Substitutions in a minibinder against thiamine-triphosphatase

The target was a jawed-vertebrate thiamine-triphosphatase, an enzyme that hydrolyzes thiamine triphosphate.

Target sequence: MASDTMEVERKFVLGADTEVKLHKLGAEVDSSLSFEDRYFDTSDFKLTLQDTWLRNRAGCWELKCPVNGNCQEDATTHYRELTGEDQIVSHLSELLGLQDLRGCPLDELLCQASLEVFAAYVTERKGYSMPGGIHIDLDRANFGYQVGEIEVMVDNVEKIPEAVRKINSVAEKLGLDEKERIPGKMYTYLKRFCPLHYQALLAAHVLHSE

Starting binder, 77 residues: GLEDLRMSEAEAERLQAQLSPKQQRQLAALARVRVKMARSPDELKQALMDFRREVGDEQMFQQLVAFAQSELERLAQ

This is the structural model for those sequences.
């Protein structure tokens, strides 16, 4: 169990020269994947209104939960990632006020809480690694959107500032705009295909207008 | 007050017939967020009026009004 495992990431626009720049920086291809993501919520958006994202990727469950901290003009996002089904059930039962379901199978929680797929799409991903635990993903989604991500995983909150510095250093070397926020795949999916859901998340300041 | 925001039964039935139950729940969820995030009584009242205009279910509207009463007290502080 990876308690306190946190994802620090920054999205960026893919350019024609992105891979050339990555090679020049010493990044090496470490994966080429195709996978489907299915995201789950209630019909009244109980998870995503709390900036909590339940996903099944190719049969594997993940829950992203926000890491408390100052909302800055920073282009990075910070999420705690839970991949153990018991951890996910424990967190969701507390968040949804369904404590009677603690310890139940995740499939049972999904049914009892009426958690249903609200988004599903396929991503073609080319992954790169760099020294210092830096990972870069170049994504193309089958609904016609592409985006890059620079990611560092850390095991405690005190390491987040260093992870942010590493990410921003790579971003600078890629020639990216200093503080531009780039929409992710899910942001774009919601804006295109789930307008009421998108509007609720904007109103709650979970998502931000471009 | 908030009770003054009731709509006629005929208007409510017309609007309700245009929306699926899922769409109504989603609009109610949006309205609750707008009420919770309102920074003034005027913003809160606007969220209620927007919901009333779009959703004709009187029971859902009264539930939203009840929720809004507690938030109106927050804004009065």
């Amino acid at each position: 169990m990876a308690s306190d495992t946190m994802e620090v990431e920054r999205k960026f626009v893919l350019g024609a020269d992105t891979e050339v720049k990555l090679h020049k920086l010493g990044a090496e291809v470490d994966s080429s994947l195709s996978f489907e993501d299915r995201y789950f919520d209630t019909s009244d958006f109980k998870l995503t209104l709390q900036d909590t994202w339940l996903r099944n990727r190719a049969g594997c469950w993940e829950l992203k939960c926000p890491v408390n901290g100052n909302c800055q003009e920073d282009a990075t996002t910070h999420y705690r990632e839970l991949t153990g089904e018991d951890q996910i059930v424990s967190h969701l039962s507390e968040l949804l006020g369904l404590q009677d379901l603690r310890g139940c199978p995740l499939d049972e929680l999904l049914c009892q809480a009426s958690l249903e797929v609200f988004a599903a799409y396929v991503t073609e991903r080319k992954g790169y690694s760099m020294p210092g635990g830096i990972h870069i993903d170049l994504d193309r989604a089958n609904f016609g959107y592409q985006v890059g991500e620079i990611e560092v995983m850390v095991d405690n909150v005190e390491k987040i500032p260093e992870a942010v510095r590493k990410i921003n250093s790579v971003a600078e070397k890629l020639g990216l705009d200093e503080k531009e926020r780039i929409p992710g795949k899910m942001y774009t999916y919601l804006k295109r295909f789930c307008p009421l859901h998108y509007q609720a998340l904007l109103a709650a300041h979970v998502l931000h207008s471009e | 007050g908030l009770e003054d925001l009731r709509m006629s039964e005929a208007e409510a039935e017309r609007l309700q017939a245009q929306l699926s139950p899922k769409q109504q729940r989603q609009l109610a969820a949006l309205a609750r967020v707008r009420v919770k995030m309102a920074r003034s009584p005027d913003e809160l009242k606007q969220a209620l009026m927007d919901f009333r205009r779009e959703v004709g279910d009187e029971q859902m509207f009264q539930q939203l009004v009840a929720f809004a009463q507690s938030e109106l007290e927050r804004l009065a502080q």

The site on the target combined helical residues (Leu49, Pro195, Leu196, Gln199, Ala200, Ala203 and Ala204), most of them nonpolar, with loop residues Ser43, Asp44, Phe45 and His205. The starting binder met it with its second helix. All structures and changes in binding described here came from computation, not measurement. Each step was made on the best design so far, called the reference, and compared with it.

1. The model suggested that Q26Y with V33F left affinity for the target far lower than before. In the reference, binder Gln26 lay against target Phe45 and Leu196, while binder Val33 sat among target Leu49, Ala203 and Ala204. The variant could not be placed reliably on the target. Two aromatic rings may have been too bulky, but this step did not separate their effects.

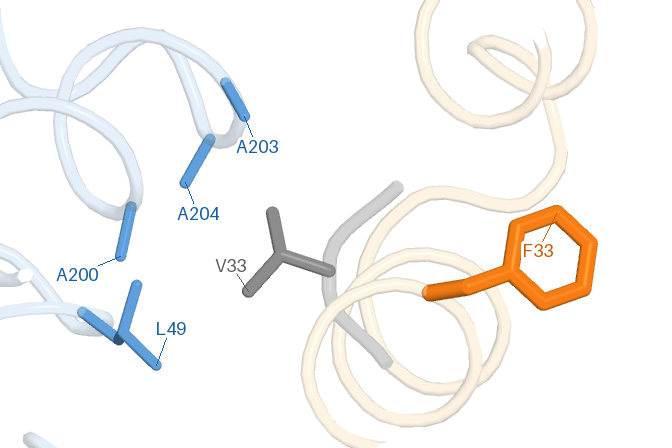
V33F laid onto the earlier pose near target Leu49, Ala200, Ala203 and Ala204, with the old side chain gray, the new one orange and target residues blue. Each close-up shows one of several predicted models, with close polar atoms joined by dashes; some don't hold up in repeat predictions, and the text doesn't count them.

2. Applied alone to the reference, V33Y was predicted to disfavor binding strongly. Again no trustworthy bound arrangement emerged. Valine had rested on a leucine and two alanines, and since alanines let a partner come close to the backbone, there was probably little room for a tyrosine ring.

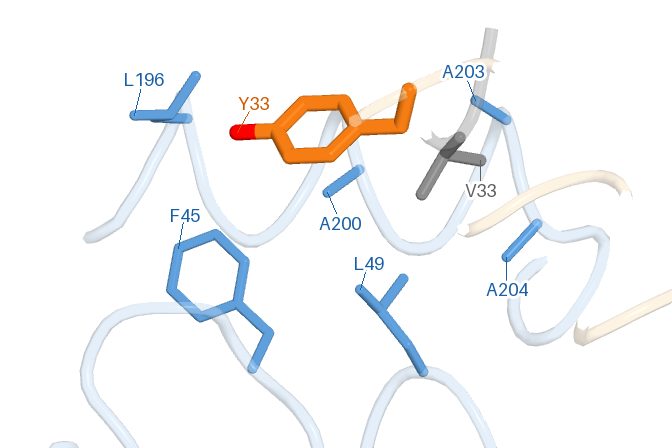
V33Y with target Phe45, Leu49, Leu196, Ala200, Ala203 and Ala204.

3. The Q26W, V33S variant was computed to bind the target far worse. Its position on the target was too uncertain to read contacts from. Serine is small and polar, so it may have given up the nonpolar contact that valine supplied, although the large tryptophan could also have been responsible.

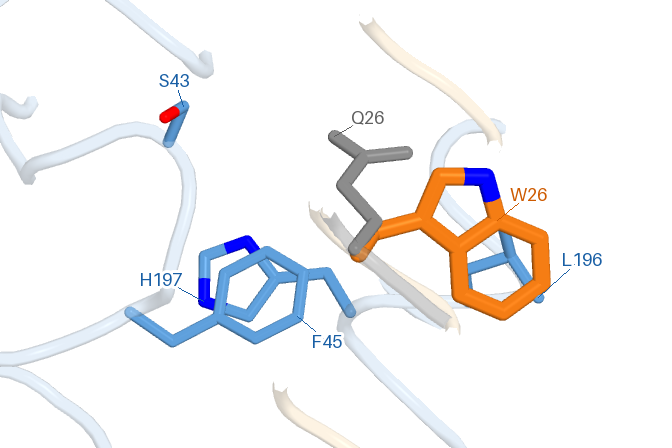
Q26W laid onto the earlier pose, with target Ser43, Phe45, Leu196 and His197.

4. For Q26I with V33L, predicted binding was far weaker than that of the reference. No dependable pose was found, even though leucine is hydrophobic and only one carbon larger than valine. This hinted that position 33 needed valine's compact shape, with the caveat that Gln26 had changed too.

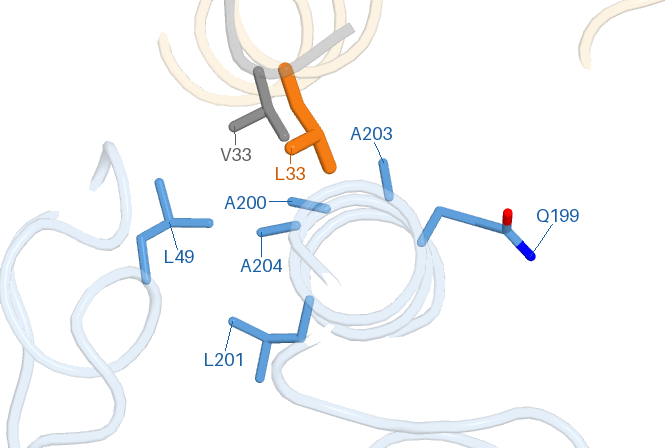
V33L laid onto the earlier pose, with target residues including Leu49, Ala200, Ala203 and Ala204.

5. According to the model, M7K with E54D raised affinity, and both substitutions were carried forward. Neither binder position, 7 in a loop or 54 in the third helix, made steady contact with the target before or after. Elsewhere, binder Arg32 gained a salt bridge to target Asp44. That charge pair may have supplied the benefit, but the contacts did not show how either substitution brought it about.

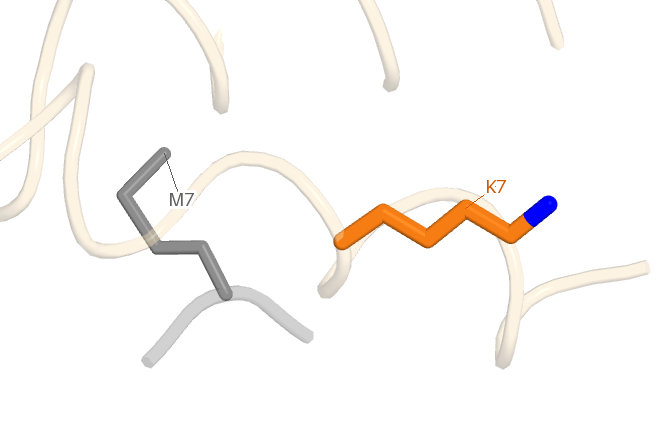
M7K, with the old binder laid onto the new pose and no target residue close enough to draw.

6. Introduced together, A29Q and R32K strongly disfavored modelled binding. Binder Ala29 had nestled against target Asp44 and Phase45. Gln29 hydrogen-bonded to the Asp44 backbone and touched Asp44 and Leu49, but left Phase45, while Lys32 failed to keep the salt bridge. Binder Arg25 also lost its hydrogen bond to target Ser43. New contacts from binder Gln26 to the Ser43 backbone and from binder Met37 to target Ala204 apparently could not make up for these losses.

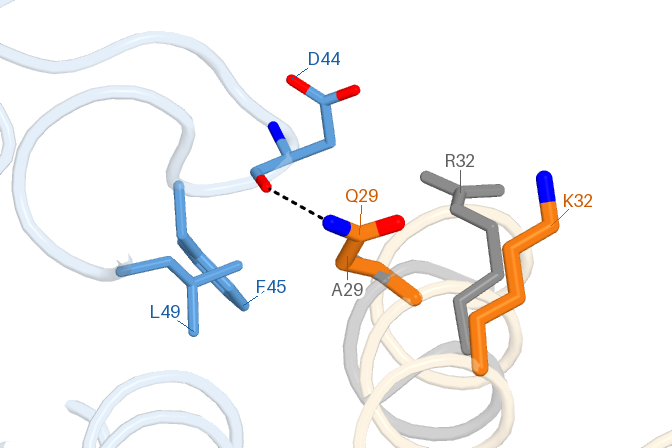
A29Q and R32K with target Asp44, Phe45 and Leu49.

7. The R34L variant was predicted to bind better and became the reference. Arg34, in the binder's second helix, had only grazed target Gln199 and Ala203, and Leu34 only grazed Ala203. The gains appeared on the binder's third helix, where Phe51 now met target Leu196 and Gln199, and Val55 met Gln199. Removing a long, charged side chain plausibly let that helix settle against the target.

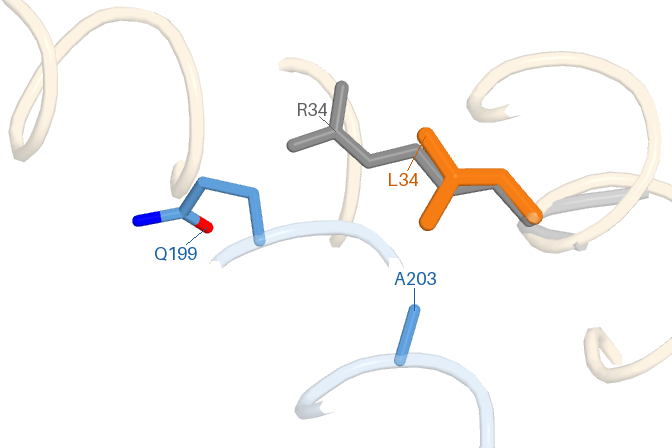
R34L with target Gln199 and Ala203.

8. With Q26D and V55N, computed binding was on par with that of the reference, so neither was kept. Binder Asp26 still lay against target Phe45 and Leu196, whereas Asn55 lost valine's contact with target Gln199. The hydrogen bond from binder Arg25 to target Ser43 also went, as did the contact of binder Met37 with target His205. The contacts did not explain why these losses cost so little.

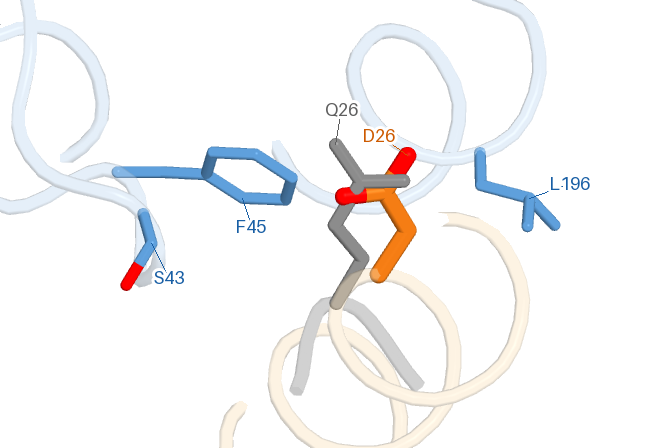
Q26D with target Ser43, Phe45 and Leu196.

9. The model indicated that L30M with L34M lowered affinity. Binder Met30 kept leucine's contacts with target Gln199 and Ala200 and added Leu196, and binder Met34 pressed more fully on target Ala203. However, binder Gln26 and Leu27 came off Leu196, and binder Ala29 came off target Phe45. The longer side chains may have gained local contact at the price of shifting the rest of the helix.

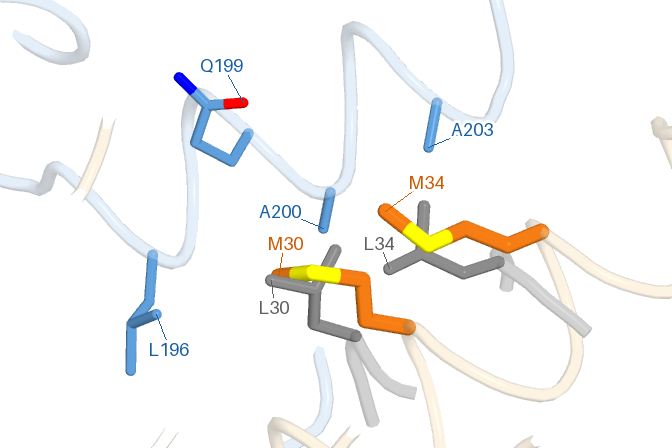
L30M and L34M with target Leu196, Gln199, Ala200 and Ala203.

10. Made on the reference, R25Y with F51P was expected to disfavor binding. Binder Tyr25 merely brushed target Ser43, where arginine had made a hydrogen bond, and Pro51 lost phenylalanine's hold on target Leu196 and Gln199. Proline may also have distorted the third helix: binder Val55 switched from Gln199 to Leu196, and binder Arg53 gained a hydrogen bond to Gln199. Those gains, and firmer contact between binder Leu34 and target Ala203, seemed insufficient.

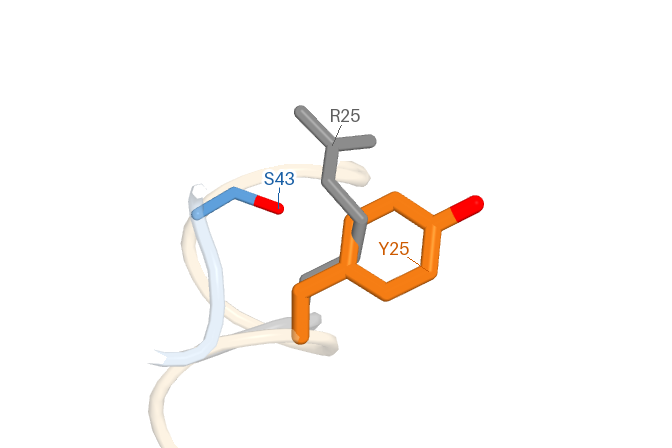
R25Y with target Ser43.

11. The Q16M, R39K variant was modelled as binding about as well as the reference and was not retained. Binder position 16, in the first helix, and position 39, in a loop, had no lasting contact with the target in either form, which fitted the neutral result.

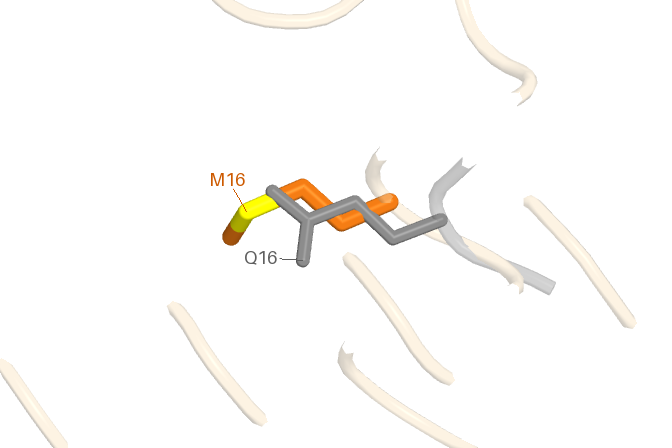
Q16M, with no target residue near enough to draw.

12. For S20P, predicted binding was roughly level with that of the reference, which stayed in place. Neither serine nor proline engaged the target from this binder loop. Proline restricts the backbone, but any stiffening brought no evident benefit.

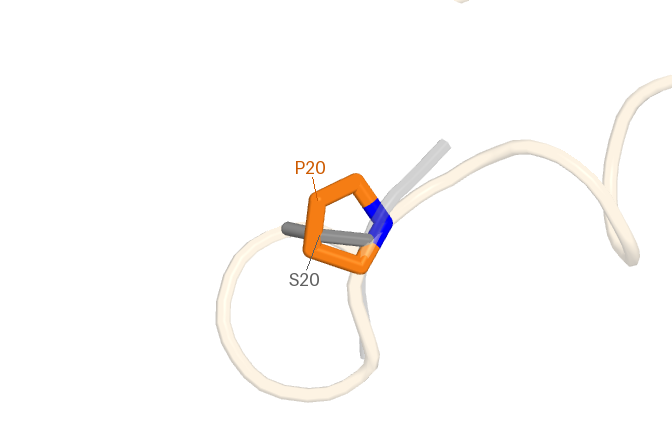
S20P, with no target residue within drawing range.

13. The calculation suggested that Q23F with Q26K left affinity lower than before. Binder Phe23 rested on target Leu196, which glutamine had scarcely reached, and Lys26 kept the contacts with target Phe45 and Leu196. Binder Lys22 also gained a salt bridge to target Glu116. Yet binder Phe51 and Val55 lost target Gln199, and Met60, in the binder's fourth helix, lost Leu196. The binder may have tilted toward the start of its second helix, at the expense of the later helices.

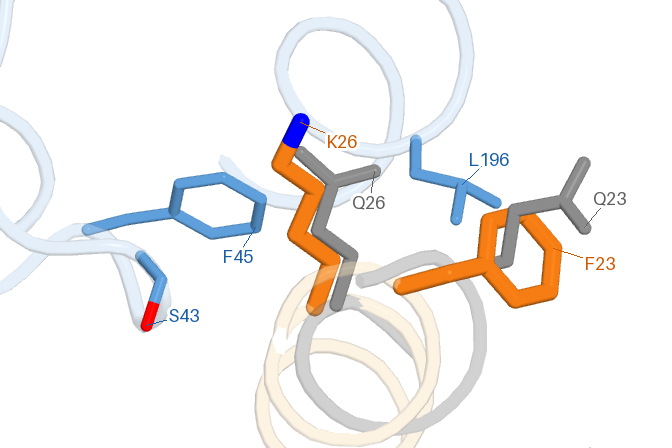
Q26K and Q23F with target Ser43, Phe45 and Leu196.

14. Applied to the reference, L19A with L27F favored predicted binding, and both were kept. Binder loop position 19 made no steady target contact either way, while Phe27 took over leucine's contact with target Leu196. Binder Arg25 added packing against target Ser43, and binder Met37 left target His205. The broader ring may have covered Leu196 better, though an indirect contribution from Ala19 could not be excluded.

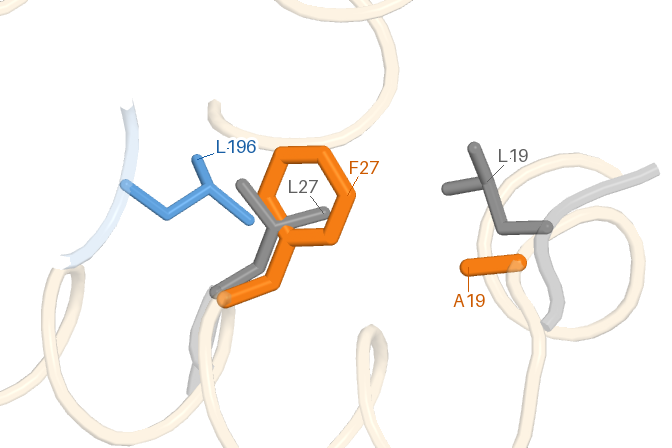
L27F and L19A with target Leu196.

15. The Q23H variant was computed to bind the target worse. At this position early in the binder's second helix, histidine only skimmed target Leu196, just as glutamine had, so the contacts offered no explanation.

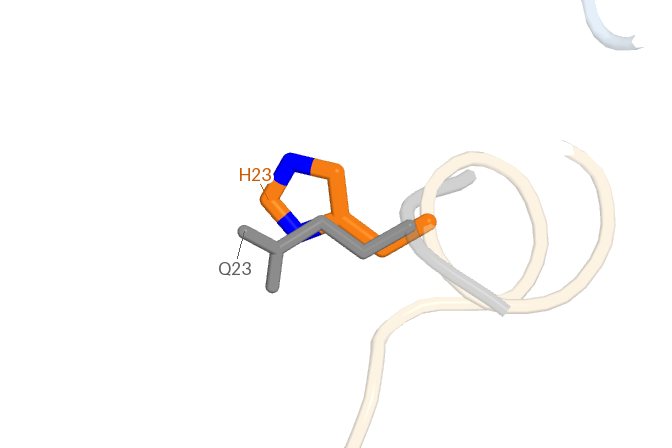
Q23H, with no target residue close enough to draw.

The best design came from step 14 and carried M7K, L19A, L27F, R34L and E54D. It was predicted to bind far better than the start, with a confidently modelled interface.

Final sequence: GLEDLRKSEAEAERLQAQASPKQQRQFAALARVLVKMARSPDELKQALMDFRRDVGDEQMFQQLVAFAQSELERLAQ

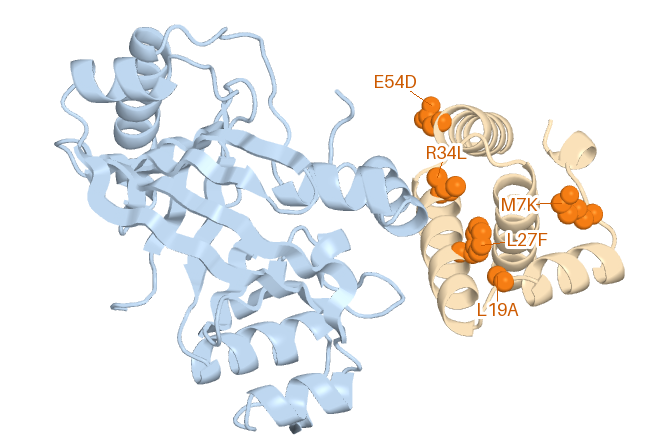
The final complex, with the target pale blue, the binder pale orange and side chains that differ from the start shown as orange spheres.

Overall, the predictions favored a second helix with a closely fitted, mostly nonpolar face: small Ala29 against target Asp44 and Phase45, Leu30 on target Gln199 and Ala200, and compact Val33 among target Leu49, Ala203 and Ala204. Target Leu196 was best surrounded by binder Gln26 and the hydrophobic Phe27, Phe51 and Met60, with Phe51 and Val55 also covering Gln199. Along the target loop, the favored design used binder Arg25 to hydrogen-bond to Ser43 and Arg32 to pair with Asp44. At the edge of the interface, binder position 34 did better as leucine than as arginine.

The predictions argued against tyrosine at binder position 33 and histidine at 23. With less certainty, because the substitutions came in pairs, they also argued against other replacements for Val33, enlarging Ala29, replacing Arg25 or Arg32, methionines at 30 and 34, and proline at 51. New local contacts tended not to pay when they came with losses across the rest of the site.